Q: The target is an allophanate hydrolase-related protein from Propionibacteriaceae, possibly one domain of it. Both chains are numbered sequentially from their first residue.
Target sequence: MGETSPDVEVAVVGAHLSGMPLNHQLVEAEASLVVRSHTAPRYRLFDLGLEPARPGLVRDVANGTVIEVEVWALSEAAFGRFVNLLASPLAMGHIELTDGRWVNGFVCEPYALGSATDISSCGGWRRYVSQGAVHK
Starting binder, a nanobody: QVQLQESGGGLVQAGGSLRLSCAASGSTISDNAVTWYRQAPGKQREWVATMLPSGETLYASSVEGRFTLSRDNAKNTVYLQMNSLKPEDTAVYYCNLHIGTYSYWGQGTQVTVSS

In silico complex, binder last:
């Protein structure tokens, strides 16, 4: 094998974060963590009220904030399979990171926001979930 | 085929300077974001600085004011000038070229700052 295929990078914001219930899907796909990072200050995060629990990430230039992400690298083939696991209202888009890069990442279709809770003030899904049992 | 070659690492006394180079082949460096990361043993990989295609530069707070990016388009190379080096800057430094959604990495160059 004389060539190595380039990695494709994906920013994850919810159930696929390290320590979260679906992170194993990335590990099983032989993905590797590139960096723990944040979005540019132009994003809002919503609890979509779905089962299993998942957030929706939305770009909002005027009213956005910084949201915690992890950037993971995987092969093209693994990325394709990973994308096929997505279900509405999540879609693959591009996310602006604080380091100036735009990377693949899960975004949310607008129809799901009407019943969703804005959780942007928590700064990220991991922090939000850790507060859920005692959130008052 | 896109390839990146880092160079310029080495051993330096605290307060000293080094200039790292990231030379690309198989792609035009000015069309793409070029990012430096570093990783010390036992630590998470850390973002250092990014040169955007526009020429705009972004820096992590830990290096801002001490490190400067520059670009020589004729040589297809990005430089990281590292001044006022501290022992905390000791790490392997990696160059990353981001083309669309694909990521290309160099092999890394060691920087060691002795006190």
């Amino acid at each position: 094998m004389g060539e190595t295929s380039p990695d494709v990078e994906v920013a994850v914001v919810g159930a696929h974060l390290s320590g979260m219930p679906l992170n194993h899907q990335l590990v099983e796909a032989e993905a590797s963590l590139v960096v723990r990072s944040h979005t540019a200050p132009r994003y809002r995060l919503f609890d979509l009220g779905l089962e299993p629990a998942r957030p929706g990430l939305v770009r909002d230039v005027a009213n956005g904030t910084v949201i915690e992400v992890e950037v993971w690298a995987l092969s093209e083939a693994a990325f394709g399979r990973f994308v096929n696991l997505l279900a509405s209202p999540l879609a693959m888009g591009h996310i602006e990171l604080t380091d100036g890069r735009w990377v693949n990442g899960f975004v949310c279709e607008p129809y799901a926001l009407g019943s969703a809770t804005d959780i942007s003030s928590c700064g990220g899904w991991r922090r939000y979930v850790s507060q859920g049992a005692v959130h008052k | 085929q896109v390839q990146l070659q880092e160079s310029g690492g080495g051993l330096v006394q605290a307060g000293g300077s080094l200039r790292l180079s990231c030379a690309a082949s198989g792609s035009t460096i000015s069309d793409n974001a070029v990012t430096w990361y570093r990783q010390a043993p036992g630590k998470q990989r850390e973002w250092v600085a990014t040169m955007l295609p526009s020429g705009e530069t972004l820096y992590a707070s830990s290096v801002e004011g001490r490190f400067t990016l520059s670009r020589d388009n004729a040589k297809n190379t990005v430089y990281l000038q590292m001044n006022s080096l501290k022992p905390e800057d000791t790490a392997v430094y990696y160059c990353n070229l981001h083309i669309g959604t694909y990521s290309y990495w160099g092999q890394g160059t060691q920087v060691t700052v002795s006190s």
Structures and outcomes alike are computed, not measured: each change in binding reflects how a structure prediction model scores that variant's interface. The first variant is Tyr102Asn, in CDR3. The binder's Tyr102 packs against the target's Pro6, Val8 and Glu76 and hydrogen-bonds to Glu76. Is predicted binding to the target enhanced by this replacement?

A: No, it is predicted to be greatly diminished, so Tyr102 stays. The model no longer places residue 102 with any confidence, so there are no new contacts to read. A likely reason is the loss of the aromatic ring: asparagine is polar but much smaller, and offers little surface to cover Pro6 and Val8.

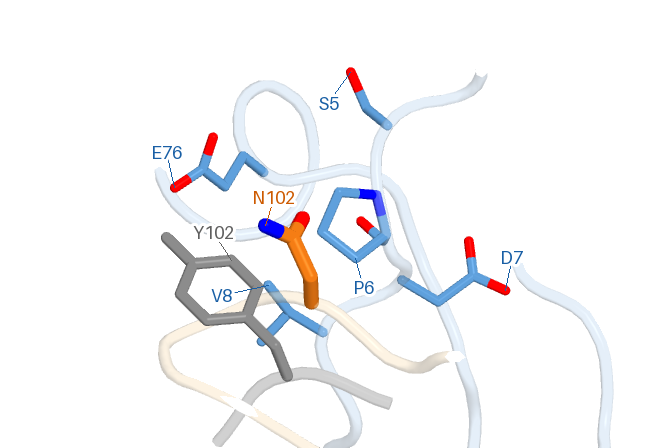
Tyr102Asn laid onto the earlier design's pose, with the old side chain in gray, the new one in orange and target residues in blue, including Pro6, Val8 and Glu76. Dashes in these pictures mark polar contacts in a single prediction; the description keeps to bonds found in a majority of the models.

Q: Next to it in CDR3 is Ser103. Its backbone pairs with the backbone of the target's Asp7, and the residue also hydrogen-bonds to and packs against Glu9. Classify the Ser103Asn variant as affinity-enhancing, affinity-reducing or neutral toward the target, as predicted.

A: Affinity-reducing by prediction, and strongly so; the template is unchanged. Here too the model gives no trustworthy placement for the new residue. Asparagine is polar like serine, so lost polarity is a poor explanation. Its greater bulk, in a spot where serine sits close to the target, is the likelier one.

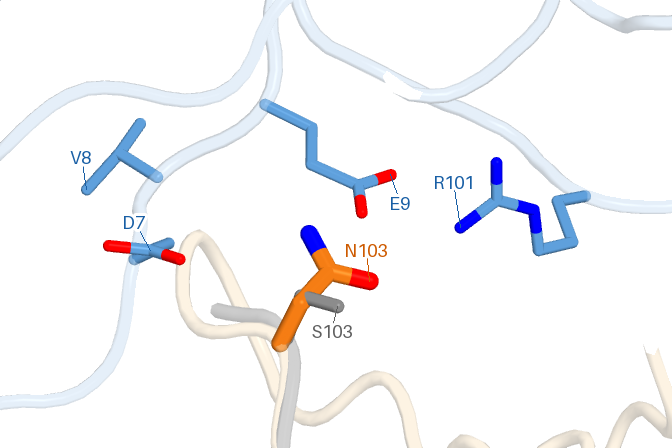
Ser103Asn laid onto the earlier design's pose, near the target's Asp7, Val8, Glu9 and Arg101.

Q: His98, also in CDR3, packs against the target's Arg101 and hydrogen-bonds to the backbone of the target's Trp102. Is the His98Gln variant predicted to be a poorer binder than the template?

A: No, it is predicted to be a much better binder, and Gln98 joins the template. Glutamine keeps the hydrogen bond to the backbone of Trp102 and adds one to Arg101, where histidine only packed. The gain plausibly comes from that added bond, made by a flexible, uncharged polar side chain.

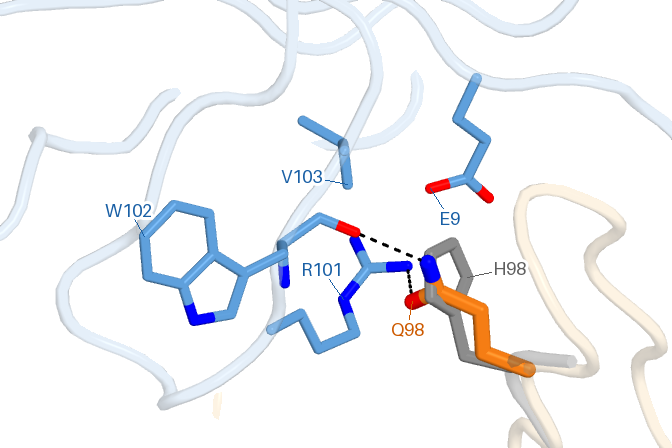
His98Gln beside the target's Glu9, Arg101, Trp102 and Val103.

Q: Now three CDR3 replacements arrive together: Asn96Leu, Thr101Met and Tyr102Trp. In the template, Asn96 makes only marginal contact with the target's Glu9 and Arg101, Thr101 packs against Asn104, and Tyr102 holds Pro6, Val8 and Glu76 as before. Suppose someone swapped in all three. Would that be an upgrade for predicted binding?

A: Yes, a predicted upgrade, and all three are carried forward. Leu96 now packs against Arg101. Met101 spreads over the target's His94, Trp102, Val103 and Asn104. Trp102 of the binder keeps Pro6 and the packing and hydrogen bond with Glu76, though it gives up Val8. Larger nonpolar surface may be what helps, but the three came as a set, so none can be credited alone.

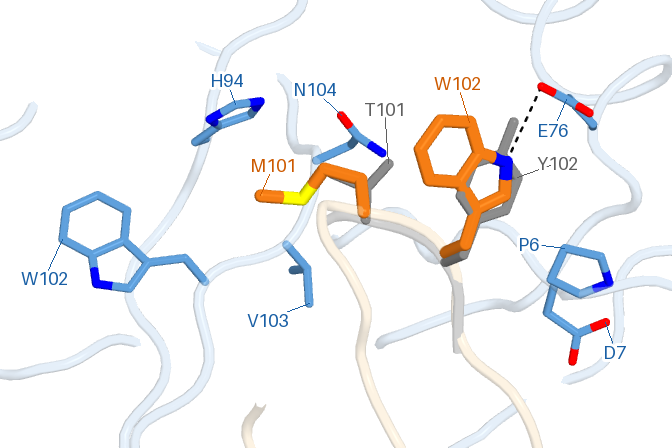
Thr101Met and Tyr102Trp, with target residues including Pro6, Glu76, His94, Trp102 and Asn104.

Q: Moving to CDR2, Thr50 hydrogen-bonds to the backbone of the target's Asp99. Is predicted binding enhanced by the Thr50His variant?

A: No, it is predicted to be greatly diminished, and Thr50 stays. His50 actually touches more of the target, packing against Asp99, Gly100 and Arg101, but the hydrogen bond to the Asp99 backbone is gone. Losing that bond while adding a bulky ring probably costs more than the extra packing returns.

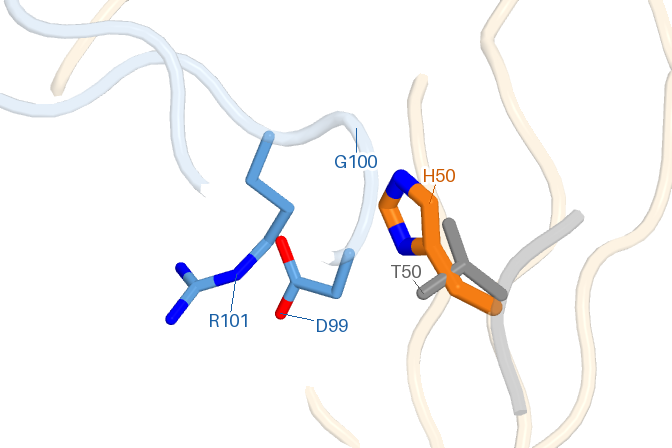
Thr50His beside the target's Asp99, Gly100 and Arg101.

Q: The binder's own Gly100, in CDR3, has no lasting contact with the target. How should the Gly100Arg variant be classified by prediction: affinity-enhancing, affinity-reducing or neutral?

A: Affinity-enhancing, according to the prediction, so Arg100 enters the template. Yet the arginine has no lasting contact with the target either, and elsewhere the binder's Gln44 stops packing against the target's Arg36. The contacts do not explain this gain.

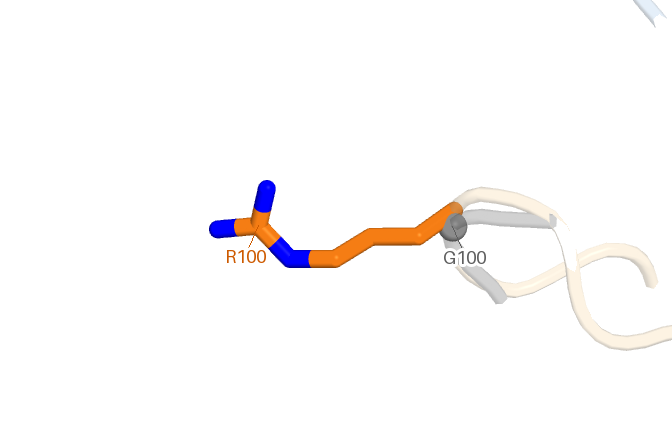
Gly100Arg in the binder, with no target residue close enough to be drawn.

Q: Back to position 102, where the template's Trp102 packs against the target's Pro6 and Glu76 and hydrogen-bonds to Glu76. Is the Trp102Pro variant predicted to be a poorer binder than the template?

A: Yes, a far poorer binder by prediction, and Trp102 is kept. The model loses confidence in where residue 102 sits. Proline, like asparagine before it, has no aromatic ring, and it also lacks any side-chain group that could hydrogen-bond to Glu76. Either loss could contribute.

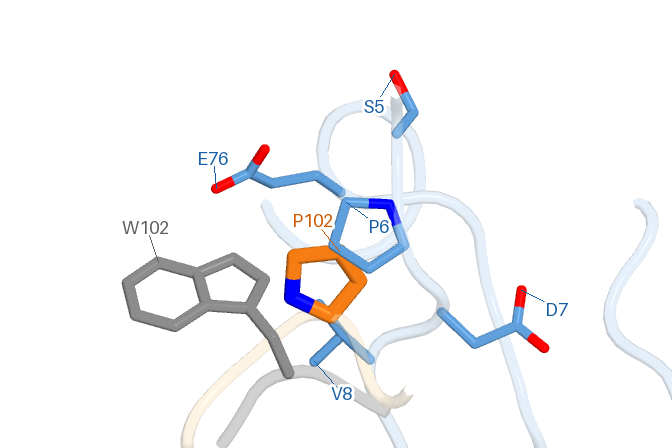
Trp102Pro laid onto the earlier design's pose, near the target's Pro6, Val8 and Glu76.

Q: Thr50 still hydrogen-bonds to the backbone of Asp99. Suppose someone swapped in Thr50Pro. Would that be an upgrade for predicted binding?

A: No, a predicted downgrade, plain but less severe than the histidine one. Thr50 remains. Pro50 packs against Asp99 but cannot replace the hydrogen bond, since its side chain has no polar group. Nearby, the binder's Leu58 begins to pack against Asp99, while Tyr37 loses its own hydrogen bond to that residue. Both variants at position 50 lack threonine's bond, which is the simplest shared reason.

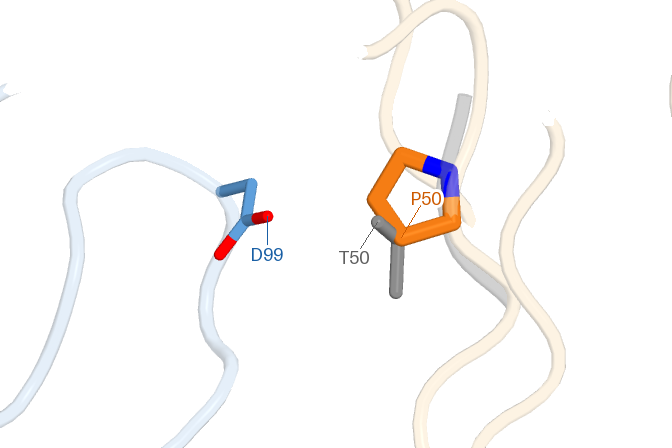
Thr50Pro beside the target's Asp99.

Q: Ile29 lies in CDR1 and has no lasting contact with the target. Is predicted binding enhanced by the Ile29Val variant?

A: No, it is essentially unaltered in the prediction, and the template keeps Ile29. Val29 does not reach the target either. The one change seen is at the binder's Gln1, which now packs against the target's Glu3. A small trim between similar nonpolar side chains, away from the interface, would be expected to matter little.

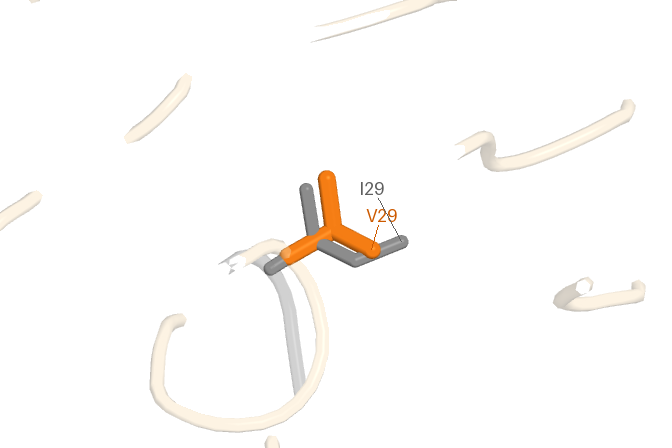
Ile29Val in the binder, with no target residue close enough to be drawn.

Q: In CDR2, Leu58 only grazes the target's Asp99 and Gly100. Classify the Leu58Asn variant: predicted affinity-enhancing, affinity-reducing or neutral?

A: Affinity-enhancing by prediction, and Asn58 is carried forward. Its side chain hydrogen-bonds to the backbone of Asp99 and packs against that residue. The surroundings shift too: Ala33 now packs against Arg101, Thr35 hydrogen-bonds to it, and Thr50 bonds to Asp99 itself instead of its backbone. In exchange, Tyr37 loses its hydrogen bond to Asp99 and Leu96 its packing on Arg101. A polar side chain probably suits this polar edge better than leucine does.

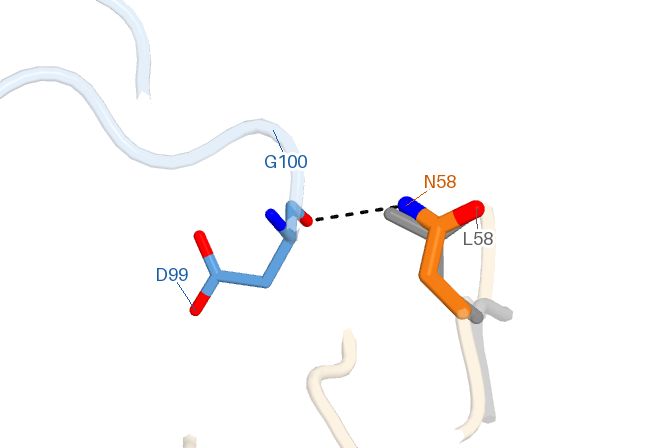
Leu58Asn beside the target's Asp99 and Gly100.

Q: Another set of three: Leu52Phe and Asn58Gly in CDR2, with Tyr104Lys in CDR3. Leu52 packs against the target's Gly100 and Arg101, Asn58 holds Asp99 as just described, and Tyr104 packs against Pro6. Is this variant predicted to be a poorer binder than the template?

A: Yes, a far poorer one by prediction, so none of the three is kept. Phe52 touches Gly100 but no longer Arg101, Gly58 has no lasting contact, and Lys104 merely brushes the target's Thr4. Ala33 and Thr35 also let go of Arg101. Lost contacts at all three positions fit the result, but this variant alone cannot divide the blame.

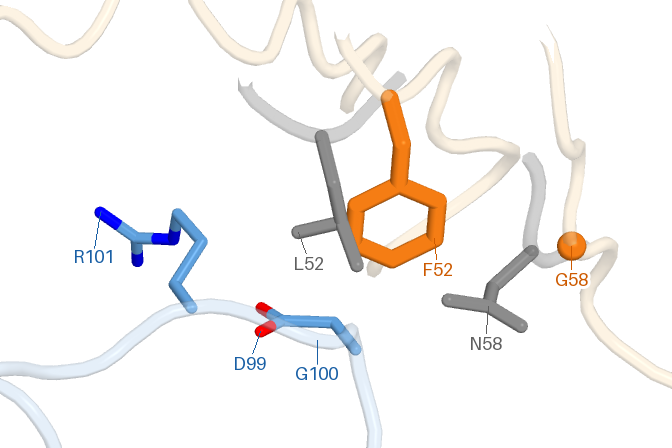
Leu52Phe and Asn58Gly beside the target's Asp99, Gly100 and Arg101.

Q: Gln98 hydrogen-bonds to the target's Arg101 and to the backbone of its Trp102. Suppose someone swapped in Gln98Glu, which is nearly the same size but negatively charged. Would that be an upgrade for predicted binding?

A: No, a severe downgrade in the prediction, and Gln98 stays. The model offers no dependable position for the glutamate. An acid might have been expected to pair well with Arg101, but the target's Glu9 is also close by, and repulsion between the two acids is a possible reason.

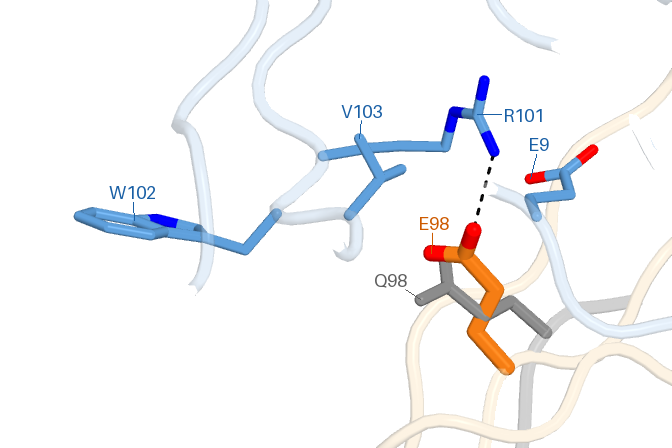
Gln98Glu beside the target's Glu9, Arg101, Trp102 and Val103.

Q: Ser103 still pairs with the backbone of Asp7 and hydrogen-bonds to Glu9. Is predicted binding enhanced by the Ser103Tyr variant?

A: No, it is predicted to be greatly diminished; serine remains. Tyr103 keeps the backbone pairing and packs against Asp7, Val8, Glu9 and Val103, so it touches more of the target than serine does. What disappears is the hydrogen bond to Glu9. A large ring seems a poor fit here, and added contact does not make up for it.

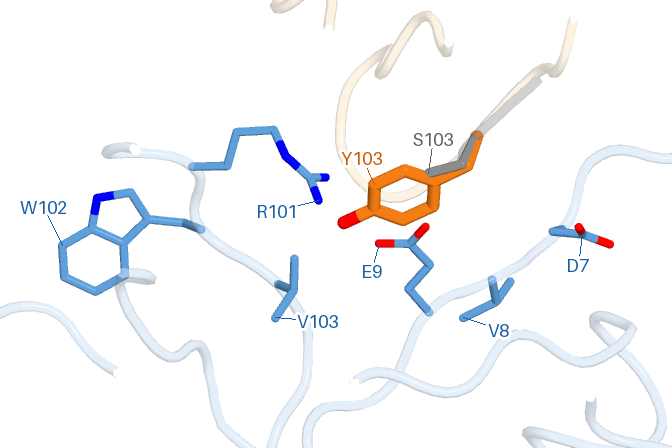
Ser103Tyr beside target residues including Asp7, Val8, Glu9 and Val103.

Q: Leu52Phe now comes alone, replacing the leucine that packs against the target's Gly100 and Arg101. Should it be classed as affinity-enhancing, affinity-reducing or neutral, by prediction?

A: Affinity-reducing by prediction, so Leu52 stays. Phe52 again keeps Gly100 and loses Arg101. Ala33 and Thr35 lose their contacts with Arg101, and Thr50 no longer packs against Asp99. The bulkier ring probably disturbs its neighbors. The drop is smaller than for the triple variant, which suggests that Asn58Gly, Tyr104Lys or both added to that loss.

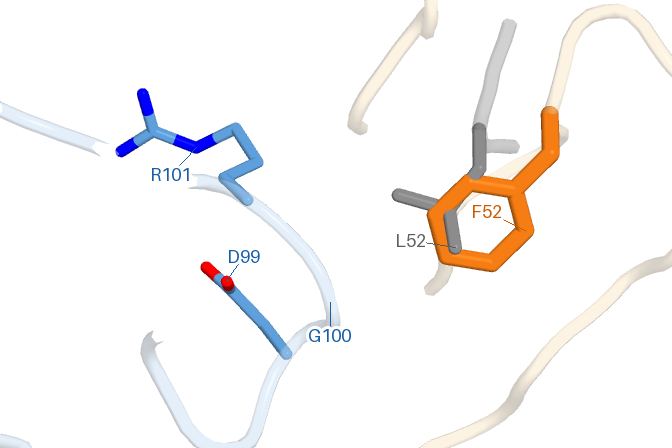
Leu52Phe beside the target's Asp99, Gly100 and Arg101.

Q: Leu96, in CDR3, now makes only marginal contact with the target's Glu9 and Arg101. Is the Leu96Ile variant predicted to be a poorer binder than the template?

A: No, a roughly equivalent binder by prediction, and the template keeps Leu96. Ile96 has no lasting contact with the target, and the binder's Trp105 loses a hydrogen bond to Asp7. The two side chains are alike in size and greasiness, and leucine was contributing little direct contact, so a near tie is unsurprising.

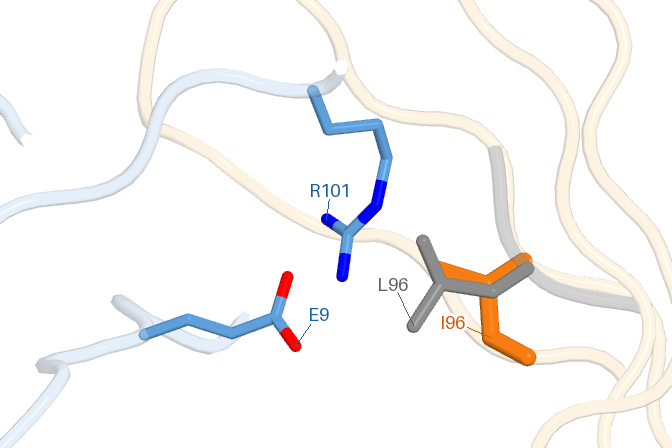
Leu96Ile beside the target's Glu9 and Arg101.

Q: At position 103 again, serine's neighbors on the target include two acids, Asp7 and Glu9. Suppose someone swapped in Ser103Arg. Would that be an upgrade for predicted binding?

A: No, a steep downgrade by prediction, and Ser103 is retained. Arginine's positive charge might look suited to those acids, yet the model cannot settle on a position for it. Its length and bulk are the likelier problem, in line with asparagine and tyrosine at this position.

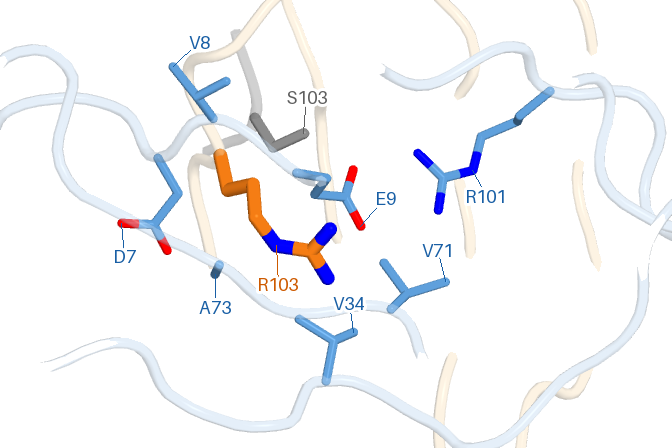
Ser103Arg laid onto the earlier design's pose, near target residues including Asp7, Glu9, Val71 and Arg101.

Q: Ser103Met puts a flexible, uncharged side chain at the same place, where serine has its backbone pairing with Asp7 and its hydrogen bond to Glu9. Is predicted binding enhanced by this variant?

A: No, it is predicted to be diminished, though less drastically than with the other replacements here, and serine stays. Met103 keeps the backbone pairing and packs against Asp7 and Glu9, but it cannot make serine's hydrogen bond to Glu9. Met101 gains packing on Asn104, while Trp105 loses its hydrogen bond to Asp7. Excess size and the missing polar group both fit the result.

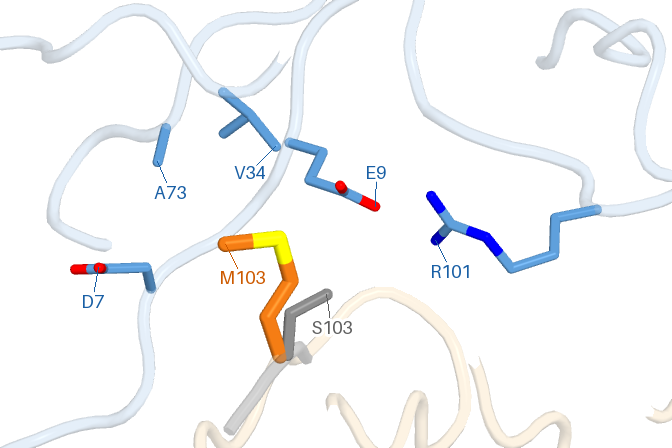
Ser103Met beside target residues including Asp7, Glu9 and Arg101.

Q: Which design is best by prediction once all these variants are compared?

A: It is the template that took shape with Leu58Asn. It carries Leu58Asn, Asn96Leu, His98Gln, Gly100Arg, Thr101Met and Tyr102Trp, and is predicted to bind far better than the starting nanobody.
Best design: QVQLQESGGGLVQAGGSLRLSCAASGSTISDNAVTWYRQAPGKQREWVATMLPSGETNYASSVEGRFTLSRDNAKNTVYLQMNSLKPEDTAVYYCLLQIRMWSYWGQGTQVTVSS

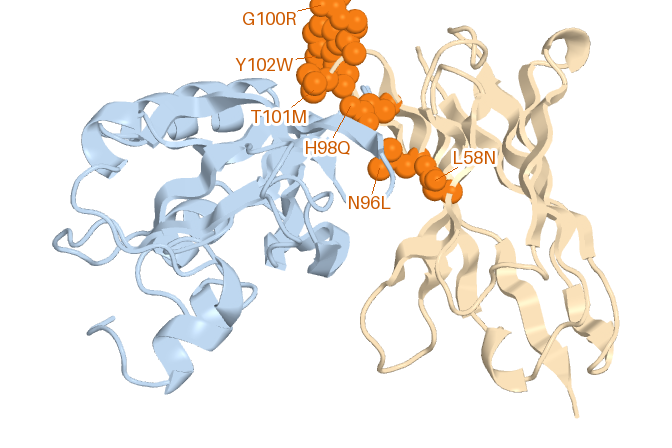
The whole complex, with the target in pale blue, the binder in pale orange and the side chains that differ from the start as orange spheres.

Q: What, then, does this target want from a binder?

A: The predictions favor a CDR3 that lies along the target's Pro6 to Glu9 stretch and a CDR2 that holds Asp99 and Gly100, with both loops helping to engage Arg101.

At position 103 they favor a small serine, whose backbone pairs with Asp7 while the residue hydrogen-bonds to Glu9. Every larger replacement is predicted to be worse, whether polar, charged, aromatic or greasy. Position 102 calls for an aromatic side chain that covers Pro6 and hydrogen-bonds to Glu76. Tyrosine and tryptophan both do this, while asparagine and proline fail badly in the model. At 98, an uncharged glutamine that bonds to Arg101 and the Trp102 backbone is preferred to histidine, and glutamate is one to avoid.

In CDR2, the predictions favor threonine at 50, able to hydrogen-bond at Asp99, and leucine at 52, since phenylalanine loses Arg101. Asparagine at 58 improves on leucine by bonding to the Asp99 backbone.

Other lessons are less certain. Leu96 and Met101 arrived together with Trp102, so their separate worth is unknown, though isoleucine does about as well as leucine at 96. Tyr104 packs on Pro6 and seems worth keeping, but lysine was tried there only alongside other replacements. Arg100 helps in the prediction without any contact to explain it.

The broadest lesson is that more contact is not always better: His50 and Tyr103 both touch more of the target than the residues they replace, and both are predicted to bind far worse.